Interviewer: The target is bacterial D-sedoheptulose 7-phosphate isomerase: MTGVEALYPFLYAGETDLDAVLAEVRRSTAEKAAEIVALRDSLAGLHGDRLVACARRLAGSFRDGGRLFTFGNGGSSTDAQDLARLFLRPPPPARPLPAFSLPHDVAVLTALANDVGHEVVFARRLAALARPGDIAAGLSTSGGSANLLRAFDEAARLGMVTVGFAGYDGGPMAEAGTVGHLFVVPSSSVHRIQEAQATLYHVLWELTLLALDGGL

The starting binder is this nanobody: QVQLVESGGGVVQTGDSLMLSCTVSGHTVSDYNMGWFRQTPRKQREFVAAIHRIFGITIYGNSVKGRFTVSRDNAKNMVYLRMNSLKPEDTAVYFCAVLQYILSAKHLLENVRYWGQGTQVTVSS

Here is the predicted structure of the unmutated complex.
């Protein structure tokens, strides 16, 4: 058996081992499905009532003319963009709501960081754009990004509604006191955290729309 | 083929409690948004309660909130509606339903994909 064959024997098995390959795919799929179910059940117990309460608060903000501002770093910046897009350009028949992601361009982010420093890029944008009653929504896998913590400090000072998404144990975001509605995914897998956060903010969007129509 | 069969209806007195059950066959109850609607002879079907497929979040119509509870039992593939503090105004045919989306209370009827057969609840004064 060669070195590569020793590492991946199922790839070098003949057609008589097709059943073994299929069994491994089935087992791996079942394990991933079980992990998703277990995480979902954990989140339901932790966050169900919080999602409803948050959705009511967001609906109140939108009803009063508030706007959603989203932010995050790295992969969470993509999630921030997707969250804002879900509100601003929703699938029919849902009505659009004002939502904006900050910052959304690597070149713009780099220029701001050079002028004002990385820690204040989101906070400075909120200070320039946001008003009391607007919504600040920050996404982080670690819960500890300095620029997010500074942004939530500024959002609280501005009188914004603050919504946070974190992983692990919530990190500094869970202890800051500035995040009024915090959703922690208790996982150490970045991929699992981001998948669960996407499910959480999709449900939050659905419930916010329902609350706006008086159905929540 | 999805089938929804309601049971547990009957005649009760004002202030009583009643539990409706919905047996779901042909689909897994946790894969769908499940709801309860009711209809009186002079009105359109009215939204009563729903349980969202994701996280099991419960949603109630304003007229029943605080009095009714929707729940599901995934192992039995059933949905329940516990109705407490019943009033004569709650008299209706109650329907179990599969909902495609839960986006607007005013348009929930347009989102029903499958209806049950209905069960009568009558609340005497």
């Amino acid at each position: 058996m060669t070195g590569v064959e020793a590492l991946y024997p199922f790839l070098y098995a003949g057609e008589t081992d097709l059943d073994a390959v299929l069994a491994e795919v089935r087992r791996s799929t079942a394990e991933k499905a079980a992990e998703i179910v277990a995480l979902r059940d954990s989140l339901a117990g932790l966050h169900g009532d919080r999602l409803v309460a948050c959705a009511r608060r967001l609906a109140g903000s939108f009803r009063d003319g508030g706007r959603l501002f989203t932010f995050g770093n790295g992969g969470s910046s993509t999630d921030a963009q997707d969250l804002a897009r879900l509100f601003l350009r929703p699938p029919p028949p849902a009505r659009p709501l004002p939502a904006f992601s900050l910052p959304h361009d690597v070149a713009v982010l780099t220029a701001l960081a050079n002028d004002v420093g990385h820690e204040v890029v989101f906070a400075r944008r909120l200070a320039a754009l946001a008003r009391p009653g607007d919504i600040a929504a920050g996404l982080s896998t670690s819960g500890g990004s300095a620029n997010l913590l500074r942004a939530f400090d500024e959002a609280a000072r501005l009188g914004m509604v603050t919504v946070g998404f974190a992983g692990y144990d919530g990190g500094p975001m869970a202890e800051a006191g500035t995040v009024g509605h915090l959703f922690v995914v208790p996982s150490s897998s970045v991929h699992r955290i981001q998948e669960a956060q996407a499910t959480l903010y999709h449900v939050l969007w659905e419930l916010t729309l329902l609350a706006l129509d008086g159905g929540l | 083929q999805v089938q929804l069969v309601e049971s547990g209806g009957g005649v009760v007195q004002t202030g009583d409690s009643l539990m409706l059950s919905c047996t779901v066959s042909g689909h897994t109850v946790s894969d769908y948004n499940m709801g309860w609607f009711r209809q009186t002879p002079r009105k359109q079907r009215e939204f009563v309660a729903a349980i969202h497929r994701i996280f099991g979040i419960t949603i109630y119509g304003n007229s029943v909130k605080g009095r009714f509870t929707v729940s599901r039992d995934n192992a039995k593939n059933m949905v329940y509606l516990r109705m407490n503090s019943l009033k004569p105004e709650d008299t209706a045919v109650y329907f179990c339903a599969v909902l495609q989306y839960i986006l607007s209370a005013k348009h929930l009827l347009e989102n029903v994909r499958y209806w049950g057969q209905g069960t009568q609840v009558t609340v005497s004064s």

How does it sit?

Designer: The structures are computed, as is every judgment of whether binding rises, falls or holds; nothing is measured. Numbering is sequential along each chain, with no antibody scheme.

The binder's CDR2 lays I54, F55, I57 and I59 over a largely helical, hydrophobic target surface that includes L51, V203, L207 and L210, while its H52 hydrogen-bonds to target E206. In CDR3, I102 rests on target L210, L103 lies against target W205 and E206, and S104 hydrogen-bonds to target D213. Each variant is built on the incumbent, the best design so far, and compared with it.

Interviewer: Might the binder variant R53W/F55I/I102L be expected to bind more poorly?

Designer: No; it should bind far better, and becomes the incumbent. In CDR2, R53 has no stable partner, whereas W53 lies against target R40 and T199. Binder residue 55 leaves the patch around target A44 and L200 for L207, and residue 102 trades packing on target L210 for a backbone hydrogen bond to E206. The pose shifts too, and binder N33 gains a bond to target E206, so no single mutation can take the credit.

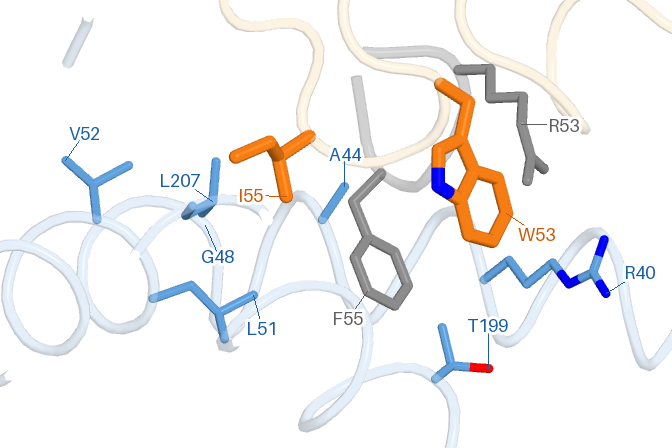
F55I and R53W, with old side chains gray, new ones orange, and target residues including R40, T199 and L207 blue. Here and below, any dashes link polar atoms that lie close in one sampled model; the text counts only contacts that most of the models share.

Interviewer: Is the interaction likely to be reinforced by L102R, in CDR3?

Designer: No, likely undermined, so the incumbent stays. Where leucine offers a backbone bond to target E206, arginine stretches along target W205, E206 and L209 and forms a salt bridge with D213. But binder Y101 loses target P91, and binder L103 loses target A94 and W205. The new contacts seem to cost the neighbours more than they add.

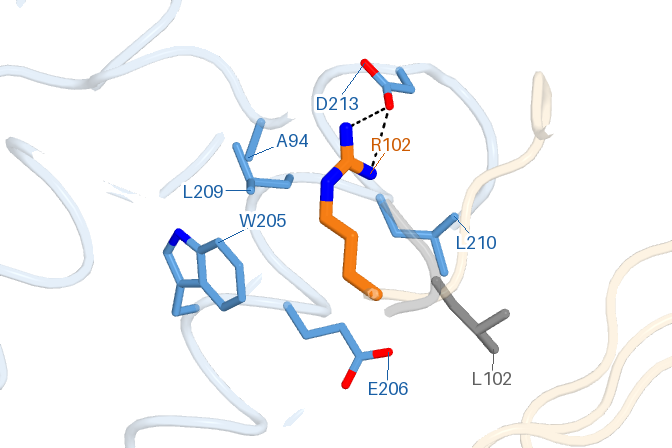
L102R beside target W205, E206, L209 and D213.

Interviewer: Does L102W weaken or strengthen binding?

Designer: It weakens predicted binding, and L102 stays. Tryptophan keeps the backbone bond and adds packing against target E206 and L210, yet binder N33 and L103 both lose their hold on target E206. As with arginine, a larger side chain here appears to unsettle the surrounding contacts.

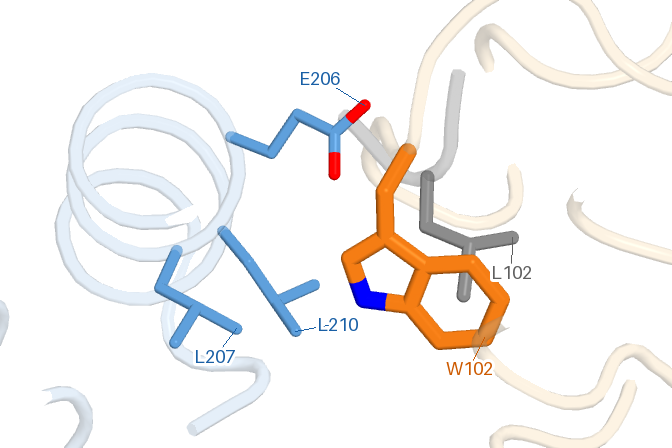
L102W beside target E206, L207 and L210.

Interviewer: Might D31K/I54E/Y101V, with a mutation in each CDR, bind more poorly?

Designer: Yes, far poorer binding is expected, and it is dropped. No reliable pose emerges, so only the old contacts offer clues. Binder D31 forms a salt bridge with target R40, which lysine could repel. Glutamate at 54 would put a charge by hydrophobic target V203, and valine at 101 lacks the ring that covers target P91 and W205. Any of these could contribute.

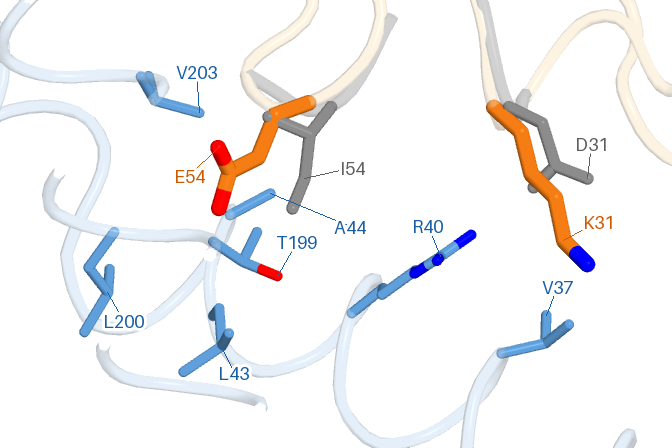
I54E and D31K laid onto the earlier design's pose, near target R40, T199 and V203.

Interviewer: Is L103I likely to reinforce the interaction?

Designer: Yes, likely reinforced, and this is the new incumbent. This CDR3 residue keeps target A94, W205, E206 and L209, adds P93, and makes a backbone-to-backbone hydrogen bond with target L210, although binder H107 eases off target P93. Branching nearer the backbone may seat the residue better between the target's loop and helix.

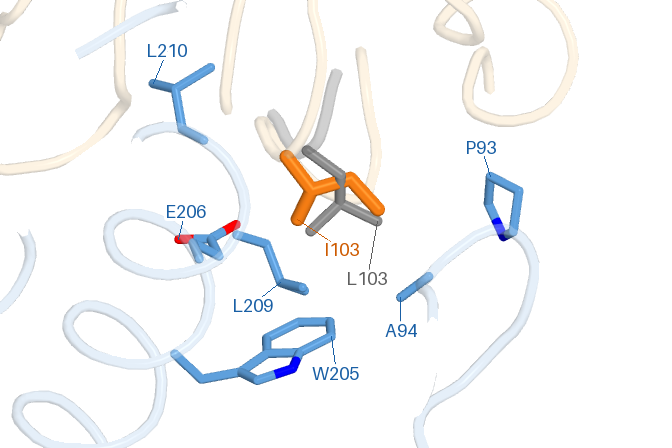
L103I among target P93, A94, W205, L209 and L210.

Interviewer: Does H52N/I103L/A105H weaken or strengthen binding?

Designer: It weakens modelled binding greatly, so none of it is kept. In CDR2, asparagine only grazes target V203 and E206, losing histidine's packing and hydrogen bond. In CDR3, residue 103 loses much of its packing and its bond to target L210, and residue 105 loses its backbone bond to target D213. Leucine already compares poorly at 103, but the shares of the three mutations cannot be separated.

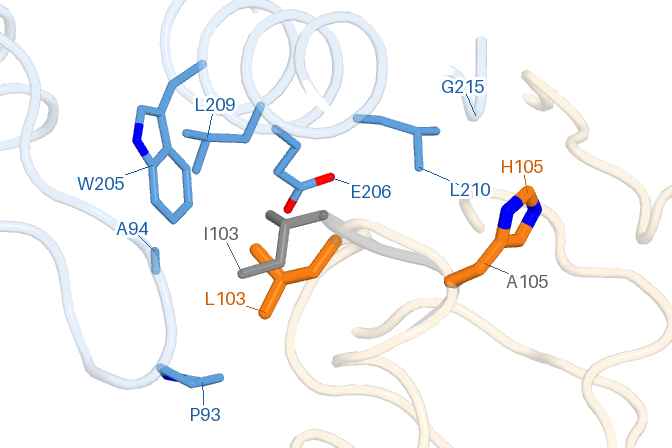
I103L and A105H near target P93, W205, L210 and G215.

Interviewer: Might I57L/I59V/I103M be expected to bind more poorly?

Designer: Yes, poorer binding is expected, and the incumbent stands. In CDR2, residue 57 moves from target L207 to L216, and the shorter V59 hardly reaches target L210. Binder M103 keeps most of isoleucine's contacts but loses target E206. All three remain hydrophobic, which suggests that shape matters too.

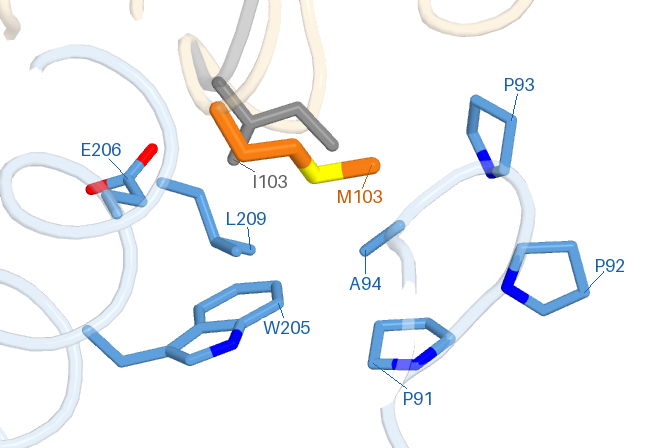
I103M among target P93, A94, W205, E206 and L209.

Interviewer: Is the interaction likely to be reinforced by Y101W?

Designer: No, likely left as is, so CDR3 keeps its tyrosine. Tryptophan still covers target P91 and W205, though no longer E206. Flat rings pack well against proline and tryptophan, and either ring seems to serve.

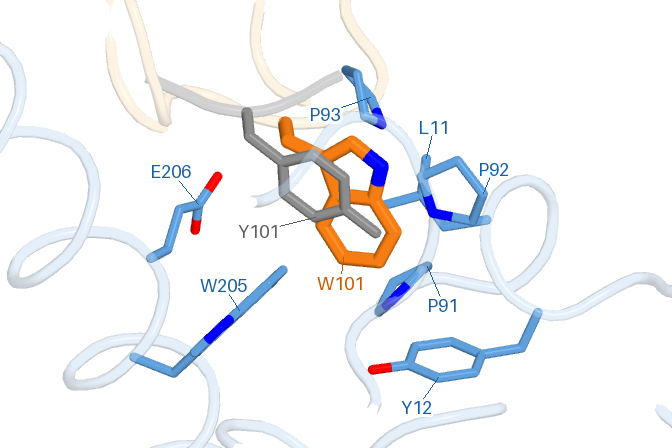
Y101W beside target P91, W205 and E206.

Interviewer: Does I103K weaken or strengthen binding?

Designer: It weakens it sharply in the prediction, and I103 stays. Lysine gives up isoleucine's packing and backbone bond, merely brushing target P93, L210 and D213. Binder S104 and A105 also lose their bonds to target D213, and binder W53 leaves target T199. A charge is probably hard to accommodate in this mostly nonpolar niche.

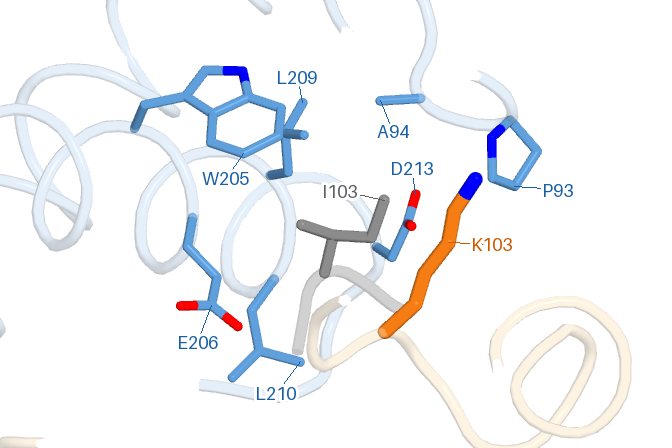
I103K near target P93, W205, L210 and D213.

Interviewer: Might Y101W/S104T/H107K, all in CDR3, bind more poorly?

Designer: Yes, poorer binding is expected, so it is set aside. The contacts don't explain why. Binder residue 101 still covers target P91, W205 and E206, residue 104 still bonds to target D213, and residue 107 still only skims target P93.

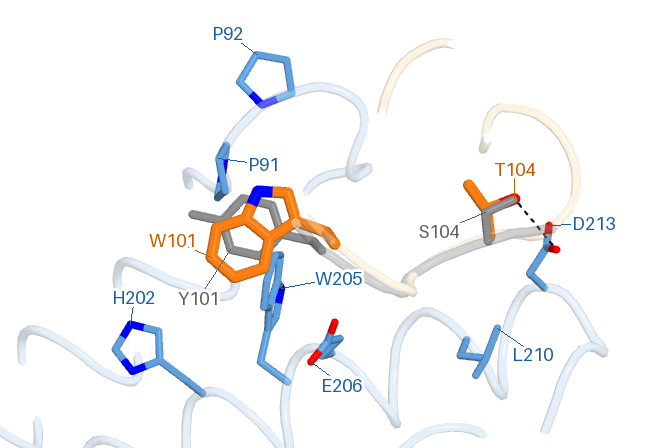
Y101W and S104T near target P91, W205, E206 and D213.

Interviewer: Is Y101S likely to reinforce the interaction?

Designer: No, likely undermined severely, and tyrosine remains. Serine loses target P91 and W205 and scarcely meets E206. Further off, binder D31 loses its salt bridge to target R40, binder N33 its bond to target E206, and binder W53 its contact with target T199. Since tryptophan alone is tolerated, a large ring here may steady the whole pose.

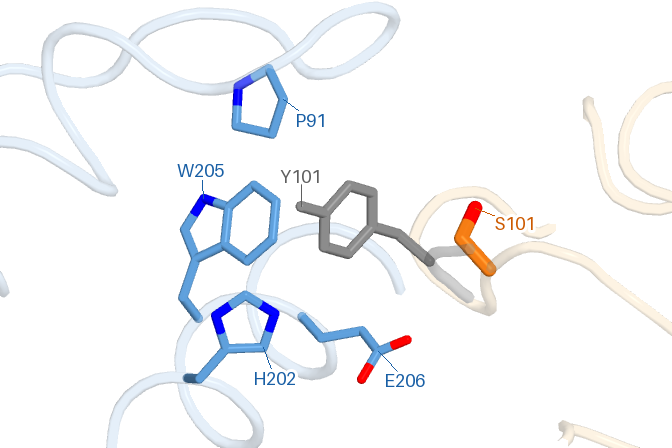
Y101S beside target P91, H202, W205 and E206.

Interviewer: Does I55Y, in CDR2, weaken or strengthen binding?

Designer: It weakens predicted binding greatly, so I55 stays. Isoleucine rests on target G48 and L207. Tyrosine instead reaches target L43, A44, L51, T199, L200 and V203, much as the starting phenylalanine does, while binder W53 loses target T199. The two rings may compete for space, so touching more residues need not help.

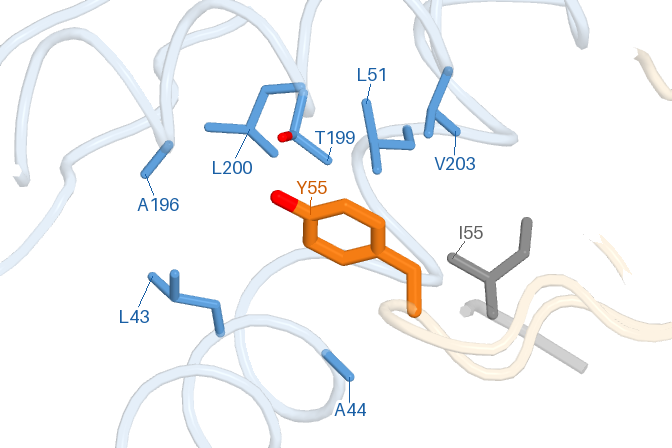
I55Y among target L43, A44, L51, T199, L200 and V203.

Interviewer: Might K106R be expected to bind more poorly?

Designer: No; binding should be similar, and the incumbent is unchanged. This CDR3 lysine makes only glancing contact with target D213, whereas arginine forms a salt bridge with it. The cost of drawing both charges away from water may cancel the gain.

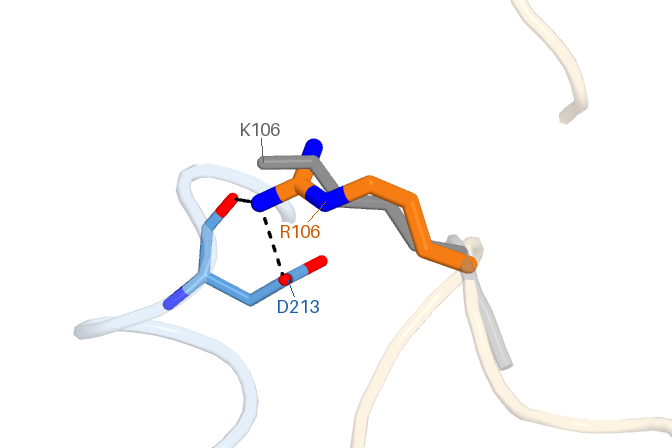
K106R beside target D213.

Interviewer: Is the interaction likely to be reinforced by Y101L/L102Y/I103F?

Designer: No, likely undermined badly, and it is not kept. Binder L101 loses target P91 and W205. Binder Y102 takes over target P93, A94 and L209 from residue 103, whose phenylalanine packs only against target L210. Binder A105 also loses its bond to target D213. This stretch of CDR3 seems to need its bulk at particular positions.

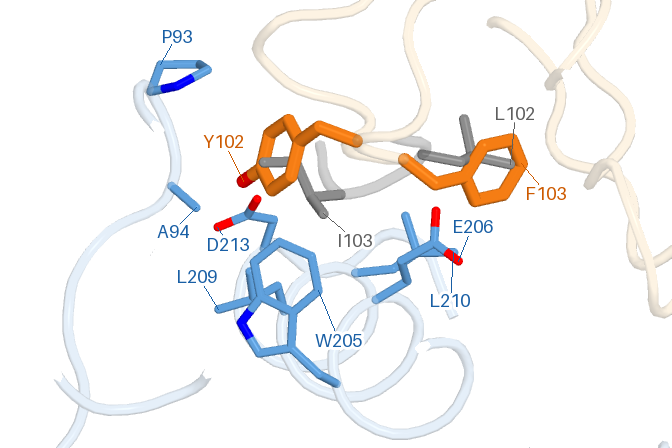
I103F and L102Y near target P93, A94, L209 and L210.

Interviewer: Does S104F weaken or strengthen binding?

Designer: It weakens computed binding, so S104 stays. Phenylalanine has no hydroxyl to offer target D213 and turns to target P93 and A94. Despite some new packing nearby, binder I103 loses target A94 and its backbone bond to target L210, and binder A105 its bond to target D213. The added packing apparently cannot replace those hydrogen bonds.

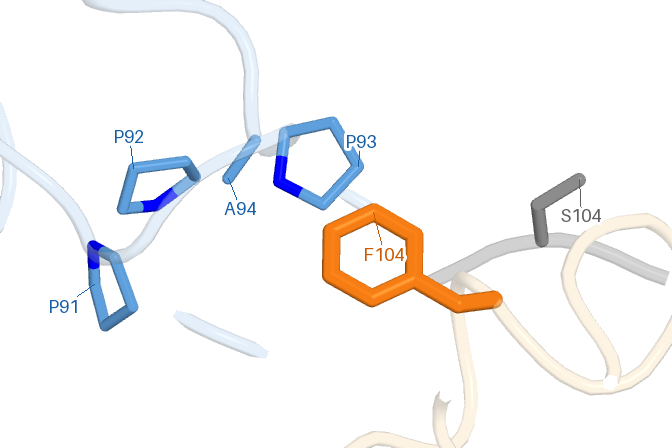
S104F, with the old binder laid onto the new pose, beside target P91, P92, P93 and A94.

Interviewer: Might I54L be expected to bind more poorly?

Designer: No; it should bind better, and becomes the incumbent. At this stage the CDR2 isoleucine touches target L43 and V203. Leucine keeps target V203 and exchanges L43 for R40 and A44. Branching further from the backbone may fit better against the alanine and the arginine's hydrocarbon stem.

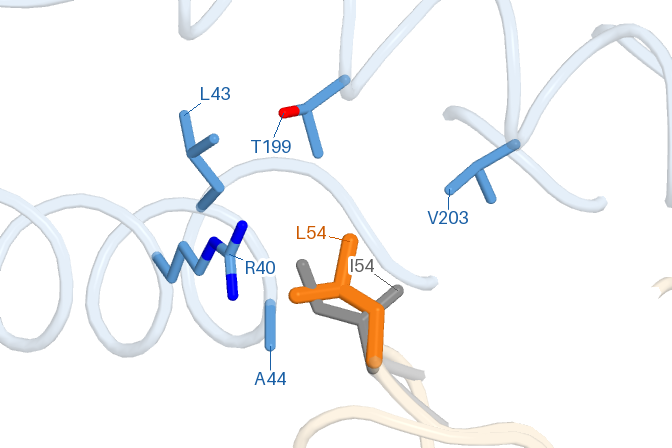
I54L among target R40, L43, A44 and V203.

Interviewer: Which design is best overall?

Designer: The one carrying R53W/I54L/F55I/I102L/L103I. It has a confidently modelled interface and is predicted to bind far better than the start. Its sequence is: QVQLVESGGGVVQTGDSLMLSCTVSGHTVSDYNMGWFRQTPRKQREFVAAIHWLIGITIYGNSVKGRFTVSRDNAKNMVYLRMNSLKPEDTAVYFCAVLQYLISAKHLLENVRYWGQGTQVTVSS

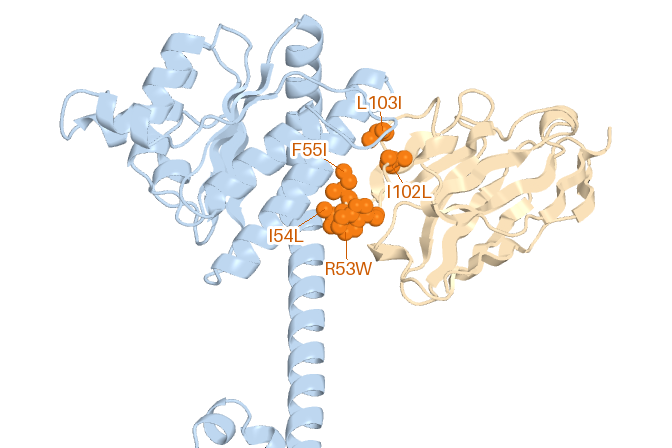
The whole final complex, with the target pale blue, the binder pale orange, and side chains that differ from the start as orange spheres.

Interviewer: What does this target want from a binder?

Designer: The predictions favor two fitted hydrophobic patches supported by polar contacts. In CDR2, they favor leucine at 54 against target R40, A44 and V203. Beside it, W53 meets target R40 and T199 and I55 meets target L207, though those two are supported only as a group with L102. In CDR3, they favor an aromatic ring at 101 over target P91 and W205, and isoleucine at 103 between the target's P93 loop and W205 helix.

Around these patches, the favored design pairs binder D31 with target R40. Binder N33, H52 and the backbone of 102 bond to target E206, and binder S104 and the backbone of 105 bond to target D213.

The predictions argue against tyrosine at 55, a tiny residue at 101, bulkier residues at 102, a positive charge at 103 and a large ring at 104. An extra salt bridge or broader packing is no sure gain, especially when it displaces a neighbour's contacts.